Sequence variation in a minibinder against the transport protein ExbD

The surface of ExbD covered by this binder is largely nonpolar and is built from three kinds of structure: two helices, the loops beside them, and a strand with an exposed edge. The target is the biopolymer transporter ExbD from Sphingomonadaceae, part of a membrane complex that helps power nutrient uptake across the outer membrane. The binder is a 67-residue minibinder with two long helices and a short strand between them. Structures and outcomes alike were computed by a prediction model, not measured, and may not reflect real binding.

Target sequence: MAMSTGGGGEDAPLSDINTTPLVDVMLGGQCAVFWNQSRVRSQELLQLAVDKLKTEIDRQGGPNAAGLTLPEAHIRGDVNSPYRCIGGTIFTMQQAGFARVGFISEPAPAGG
Starting binder sequence: DELEEELKRILREIRKKIDRALSELMKNEDYKLSKPFVFTFDEKLIRKYIRVRYKILEKGKEEEEEQ

Folding the sequences together gives this model.
């Protein structure tokens, strides 16, 4: 699907972001969370996020490294996701150590 | 111990700020989930949290070696 023509396609703030999230998590129905398309429970999500973040911090030279840049996590979810599910997932990602957690919905454009 | 208590204290602050932010979102009828948003916690506190977690890992290794 090539939507590269100007004026009608993608107009999302994230298209201009020069940072890529370290972790991109899907939030589905009934607060189901998916890591790399596999459903995970809250404790498993935490461990996966902690491990991923630790690997990245170690790559940068450890938690006291000069110039350490804390990575971002993104949560992609349905526009109908309950706020409690969003908040719980945000908490888990911040408990893992992500200072910035973005939520990105999959809106259905009416102007199709 | 003291490191674990510090960890718990930081987690409580994180939880309080998330709950407050979500409460404000629920009050704002103009906000819609169709727009992306970024929830940012105090980066200095998160960095401290990460350092405490690393120290806990190191303390565990030292206690094993003490025996």
């Amino acid at each position: 699907m090539a939507m590269s023509t100007g004026g009608g396609g993608e107009d999302a703030p994230l298209s201009d972001i020069n940072t890529t999230p370290l972790v991109d998590v899907m939030l589905g129905g009934q607060c189901a969370v998916f890591w790399n398309q596999s459903r995970v429970r809250s404790q498993e999500l935490l461990q996966l996020a902690v491990d991923k973040l630790k690997t990245e911090i170690d790559r940068q030279g450890g938690p006291n490294a000069a110039g350490l840049t804390l990575p971002e996590a993104h949560i992609r979810g349905d526009v109908n996701s309950p706020y409690r599910c969003i908040g719980g997932t945000i908490f888990t990602m911040q408990q893992a150590g992500f200072a910035r957690v973005g939520f990105i919905s999959e809106p259905a454009p009416a102007g199709g | 111990d003291e490191l674990e208590e510090e960890l718990k204290r930081i987690l409580r602050e994180i939880r309080k700020k998330i709950d407050r932010a979500l409460s404000e979102l629920m009050k704002n009828e103009d906000y819609k989930l169709s727009k992306p948003f970024v929830f940012t916690f105090d980066e200095k506190l998160i960095r401290k949290y990460i350092r405490v977690r690393y120290k806990i890992l190191e303390k565990g290794k030292e206690e094993e070696e003490e025996q």

In the starting model, the binder's first helix placed L11, I14, R15, I18, L22 and M26 along the target helix that runs from Y83 to A96. The binder strand, F37 to F39, paired through its backbone with target residues F103 and V101. The second binder helix set I46 and I50 against target residues I57, L70, G97 and A99, while R47, Y49, R53 and Y54 added side-chain hydrogen bonds. Variants were built one after another, each from the best design so far, here called the template.

The first variant carried R53→K in the second helix. In the template, R53 packed against target V50 and its side chain hydrogen-bonded to the backbone of Q95 and A96. After R53→K, the binder was predicted to hold on to the target more loosely than the template did, so the template was unchanged. The model gave no reliable placement for K53. Lysine keeps the positive charge but has fewer hydrogen-bonding groups, which may be why it could not replace arginine.

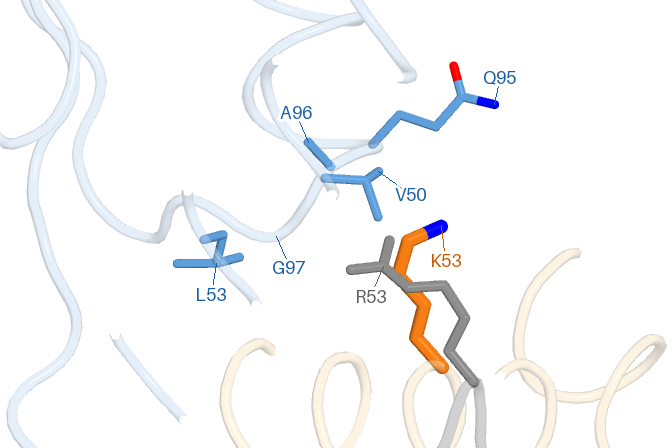
Close-up of R53→K, with the old side chain in gray, the new one in orange and target residues V50, L53, Q95, A96 and G97 in blue. The close-ups each come from a single predicted structure, whose polar contacts are dashed; the text follows the consensus of the predictions, so the two can differ.

The next substitution, R51→W, was also in the second helix, where R51 lay against target loop residues P63 and N64. For this variant, predicted affinity for the target fell relative to the template, which was kept. The position of W51 could not be modelled with confidence, so no new contacts can be described. The exchange of a charged, flexible side chain for a bulky aromatic one possibly suited this loop poorly.

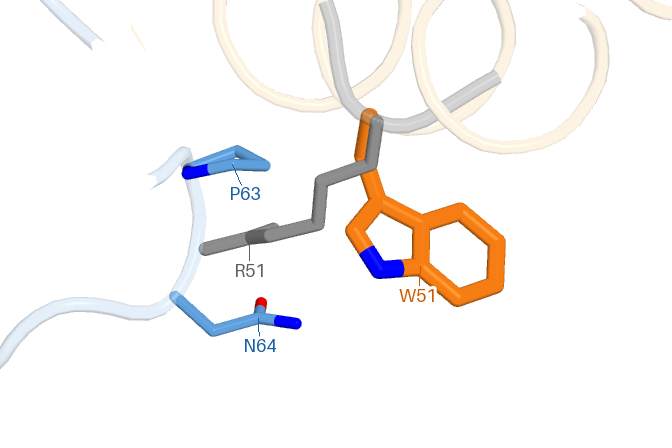
Close-up of R51→W beside target residues P63 and N64.

Four substitutions were then combined: L11→M/P36→K/E43→K/I50→Y. L11 had packed on target Q95, E43 on L70, and I50 on I57 and G97, while P36 only grazed F103 and I104. The variant showed much reduced predicted binding to the target, and the template stood. None of the four new side chains had a dependable modelled position. Because they were changed together, the loss cannot be assigned to any one of them.

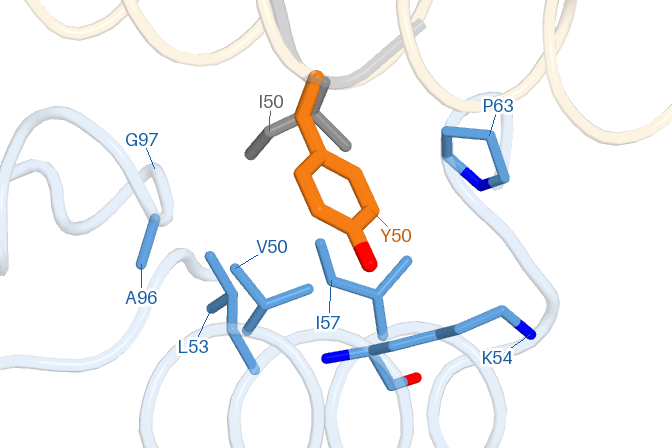
Close-up of I50→Y, with target residues V50, L53, K54, I57, P63, A96 and G97.

R15→K returned to the first helix, where R15 packed on the aromatic ring of target F91. After this substitution, the binder was predicted to hold the target about as tightly as the template did, and the template was retained. K15 still packed on F91, and the neighboring I18 gained contact with target Q94. Both side chains are long and positively charged, which probably explains why the exchange mattered so little.

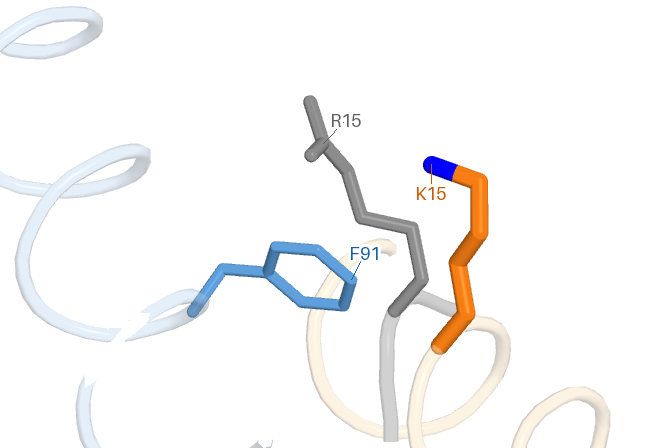
Close-up of R15→K beside target residue F91.

In the binder strand, F37→M replaced a phenylalanine that packed on target F103 and also paired with it backbone to backbone. For this variant, predicted affinity stayed level with that of the template, which was not replaced. M37 kept both interactions with F103. Elsewhere, L33 lost I86, V38 lost R100 and G102, and the backbone of F39 gained a hydrogen bond to Q94. Methionine is also large and nonpolar, so it could plausibly fill the same role.

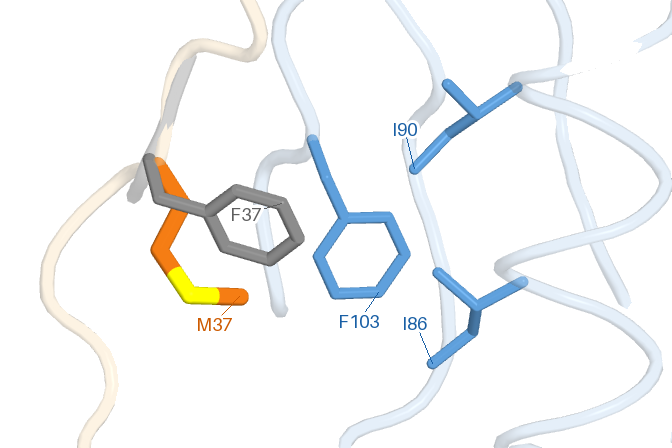
Close-up of F37→M, with target residues I86, I90 and F103.

T40→N, at the end of the same strand, altered a residue that packed on target R100. The variant showed essentially unchanged predicted binding, and the template remained as it was. N40 still packed on R100. Among other small shifts, I18 exchanged its contact with G87 for one with Q94, P36 reached I17, and Y49 reached G97. Threonine and asparagine are both small and polar, which may be why this position accepted either.

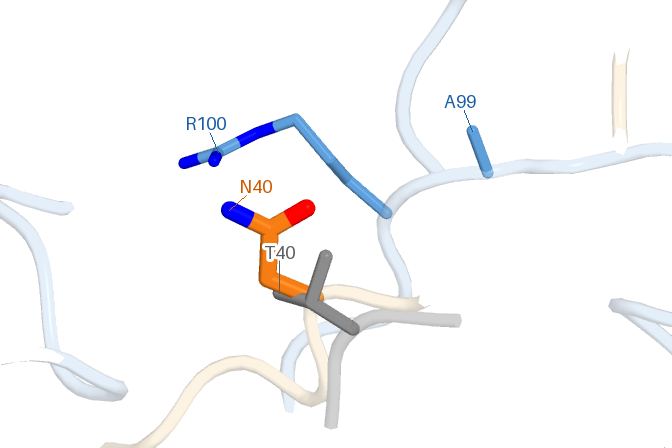
Close-up of T40→N, with target residues A99 and R100.

L22→I was a conservative change in the first helix, where L22 packed on target G87. After it, the binder was expected to grip the target about as firmly as the template did, and the template carried on unaltered. I22 kept the contact with G87, although I18 lost its own. The two side chains are nonpolar and equal in size, consistent with the level result.

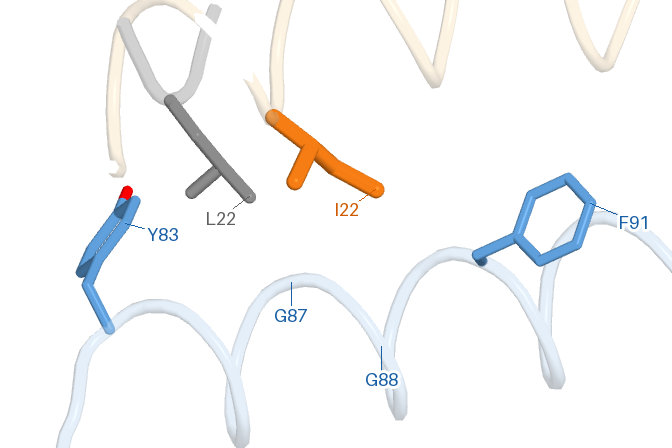
Close-up of L22→I, with target residues Y83, G87, G88 and F91.

One helical turn earlier, I18→F changed a residue that packed on target G87, I90 and F91. For this variant, predicted affinity for the target rose relative to the template, and it became the new template. F18 touched the same three residues, and E43 gained A99. I14 lost F91, and Y49 lost its hydrogen bond to the backbone of Q95. The larger aromatic side chain probably covered this nonpolar patch more fully.

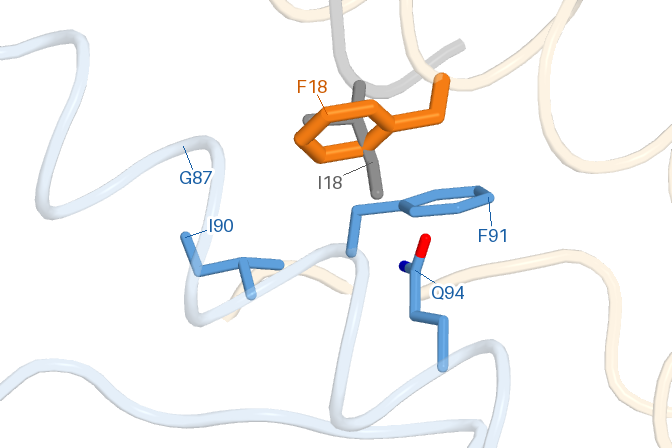
Close-up of I18→F, with target residues G87, I90, F91 and Q94.

With F18 in place, L33→A was tried in the loop before the strand. L33 packed on target Y83 and F103, and its backbone hydrogen-bonded to S105. The variant showed no real change in predicted binding, and the template was kept. A33 did little more than graze V79, and the backbone hydrogen bonds from positions 33 and 34 to S105 were both gone. The contacts do not explain why such losses carried no predicted cost.

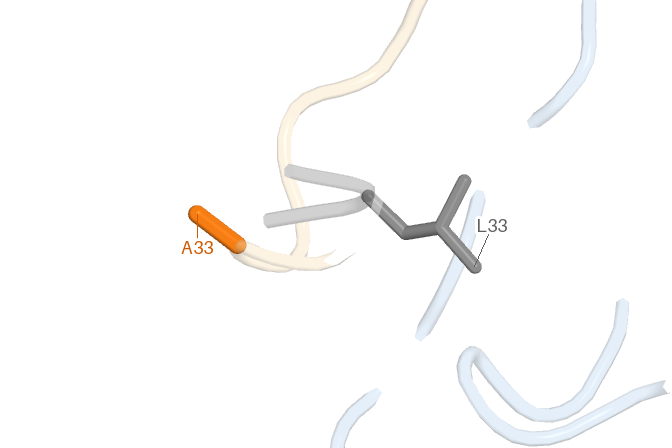
Close-up of L33→A, with the old binder laid onto the new pose and no target residue close enough to be drawn.

I46→T followed in the second helix, where I46 packed on target G97 and A99. After this substitution, the binder was predicted to bind the target less tightly than the template did, so the template did not change. T46 touched L70 and A99 but no longer G97. Y49 regained its hydrogen bond to the backbone of Q95, while E43 lost A99. Threonine is smaller and more polar than isoleucine, and so probably a poorer match for this mostly nonpolar site.

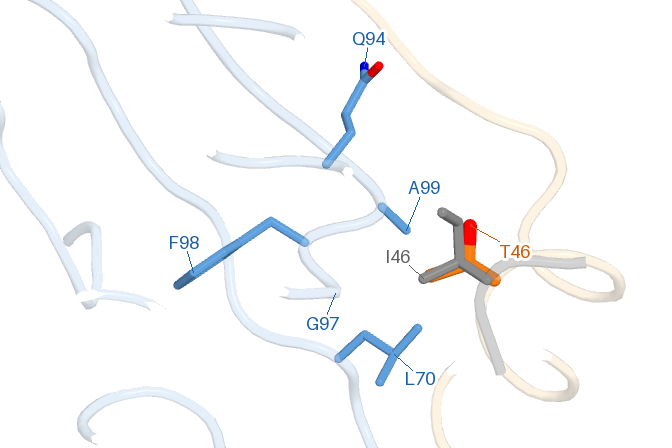
Close-up of I46→T, with target residues L70, Q94, G97, F98 and A99.

The next variant combined M26→S/F39→L/Y49→K/Y54→S. M26 had packed on target Y83. F39 had packed on I90 and paired with V101 through its backbone, and Y49 had lightly touched Q95. Y54 had packed on K54, I57 and P63 and hydrogen-bonded to D58 and the backbone of K54. Predicted affinity fell steeply relative to the template, which was retained. No trustworthy positions were modelled for the new side chains. Three of the changes removed large contact residues, but their separate effects are unknown.

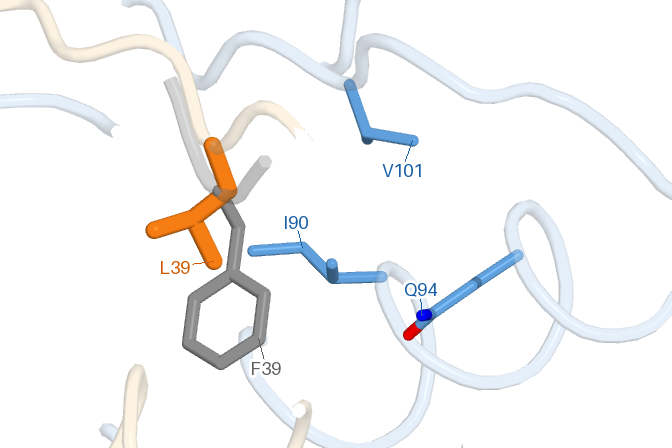
Close-up of F39→L, with target residues I90, Q94 and V101.

Position 22 was revisited with L22→F. In the current template, L22 only brushed against target G87. The variant showed improved predicted binding to the target and was adopted as the template. F22 packed properly on G87. As at position 18, the likely reason is that a larger aromatic side chain buried more nonpolar surface.

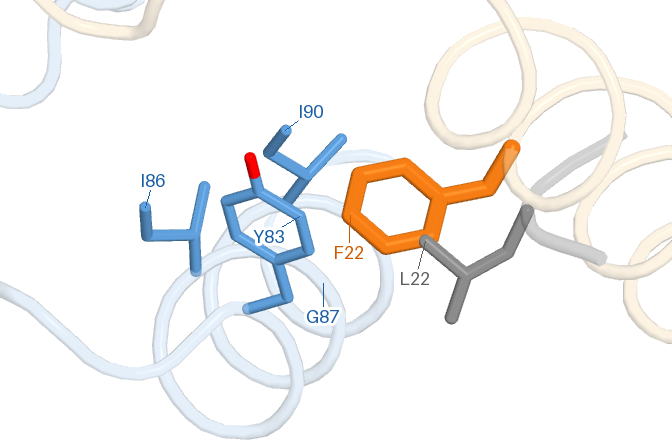
Close-up of L22→F, with target residues Y83, I86, G87 and I90.

Another group of four followed: K16→R/K35→R/V38→T/G60→E. V38 packed on target R100 and G102, K35 barely reached S105, and K16 and G60 had no steady contact with the target. After these substitutions, the binder was predicted to hold the target more tightly than the template did, and all four were carried forward. T38 kept R100 but lost G102, R35 remained at the margin of S105, and I46 gained Q94. These contacts do not account for the gain, which belongs to the group as a whole.

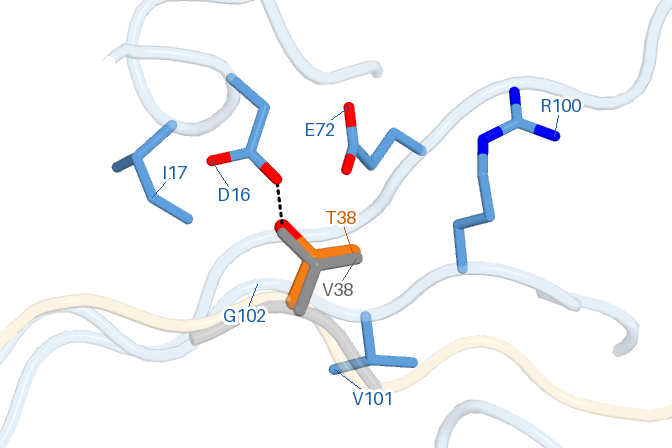
Close-up of V38→T, with target residues D16, I17, E72, R100, V101 and G102.

I46→D then placed an acidic residue where I46 packed on target Q94, G97 and A99. For this variant, predicted affinity dropped sharply relative to the template, which was left as it was. D46 had no reliable modelled position. A negative charge is costly to bury among nonpolar neighbors, which probably explains why the loss was larger than with threonine.

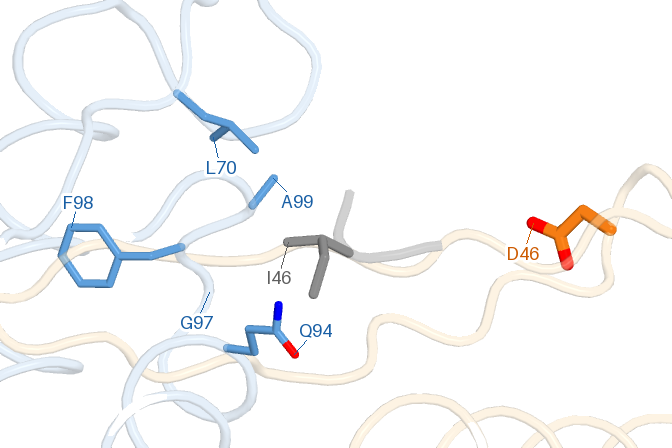
Close-up of I46→D, with the variant laid onto the earlier design's pose and target residues L70, Q94, G97, F98 and A99.

F18→T tested the aromatic residue at position 18, which now packed on target G87, I90, F91 and Q94. The variant showed reduced predicted binding, and the template was not replaced. T18 packed only on F91 and hydrogen-bonded to Q94. R15 gained hydrogen bonds to Q95 and to the backbone of F91 but no longer packed on F91. The new polar contacts apparently did not repay the loss of a large nonpolar side chain.

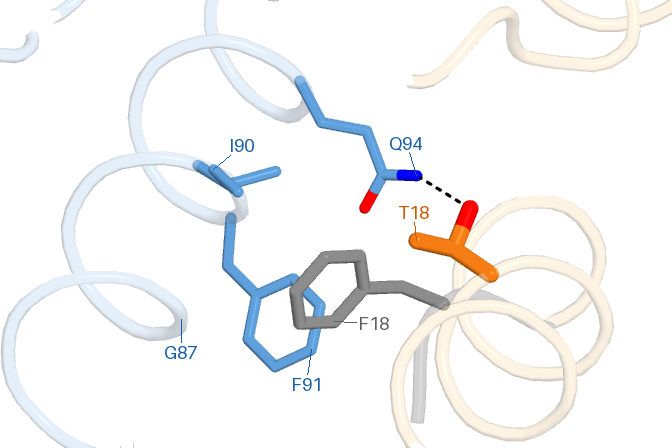
Close-up of F18→T, with target residues G87, I90, F91 and Q94.

R15→I removed the positive charge from the residue that packed on target F91. After it, the binder was predicted to hold the target far more loosely than the template did, and the template was kept. I15 still packed on F91, and the only recorded loss was the contact between I46 and Q94. Since lysine had been tolerated here, the charge may matter, though the contacts do not show how.

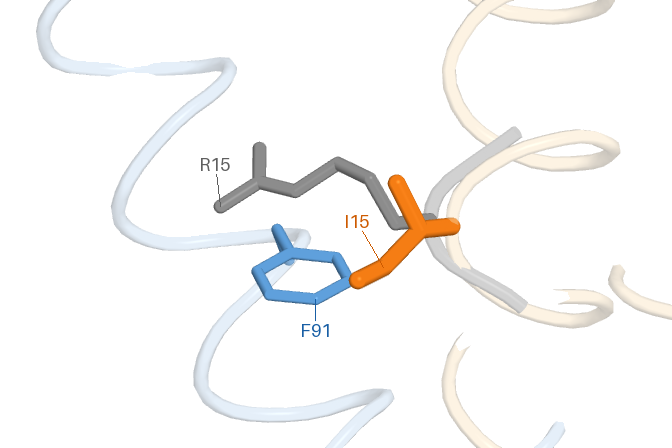
Close-up of R15→I beside target residue F91.

The last variant, I50→V, shortened a side chain that packed on target I57, L70 and G97. Predicted affinity for the target fell relative to the template, which therefore stood. V50 made only marginal contact with I57, P63 and G97. T38 regained G102, but E43 lost L70. Valine is one carbon smaller than isoleucine, and probably filled this nonpolar site less well.

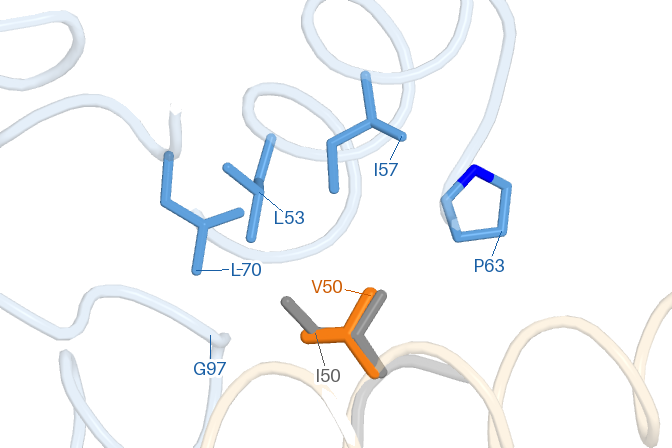
Close-up of I50→V, with target residues L53, I57, P63, L70 and G97.

The best design overall was therefore the one carrying K16→R/I18→F/L22→F/K35→R/V38→T/G60→E, and its predicted binding was far better than that of the starting design.

Final binder sequence: DELEEELKRILREIRRKFDRAFSELMKNEDYKLSRPFTFTFDEKLIRKYIRVRYKILEKEKEEEEEQ

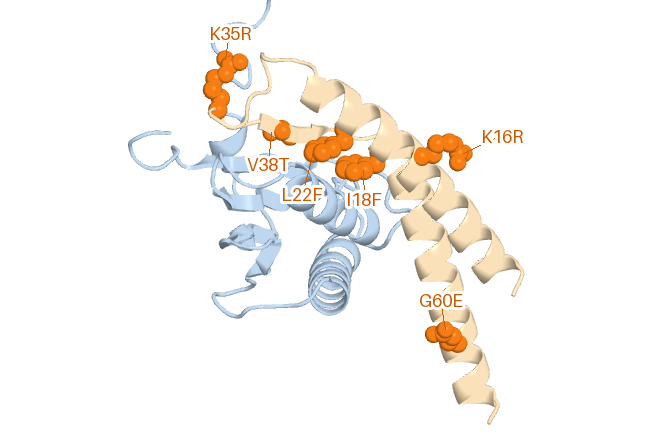
The whole final complex, with the target in pale blue, the binder in pale orange and the side chains that differ from the start as orange spheres.

Taken together, the predictions favor a binder that presents large nonpolar side chains to the target helix from Y83 to A96. Phenylalanine was preferred at positions 18 and 22, where it met G87 and its neighbors. Isoleucine served less well at both, and threonine was also poorer at 18. Position 15, against F91, favored a long, positively charged side chain, either arginine or lysine, over isoleucine.

In the second binder helix, isoleucine was favored at positions 46 and 50, near target residues I57, L70, G97 and A99. Even small losses of size or gains in polarity were unfavorable there, and an acidic residue at 46 was much worse. R53, with its hydrogen bonds to the backbone of Q95 and A96, was preferred to lysine, and R51, beside N64, to tryptophan.

The strand and the loop before it were more forgiving. Methionine at 37, asparagine at 40 and alanine at 33 were all predicted to be neutral, although each was tested in an earlier template than the final one. Threonine at 38 came with an improvement shared among four substitutions, so its own value remains open. The two groups that failed likewise leave their individual members unresolved, and replacing several contact residues at once is best avoided when the aim is to learn what each one does.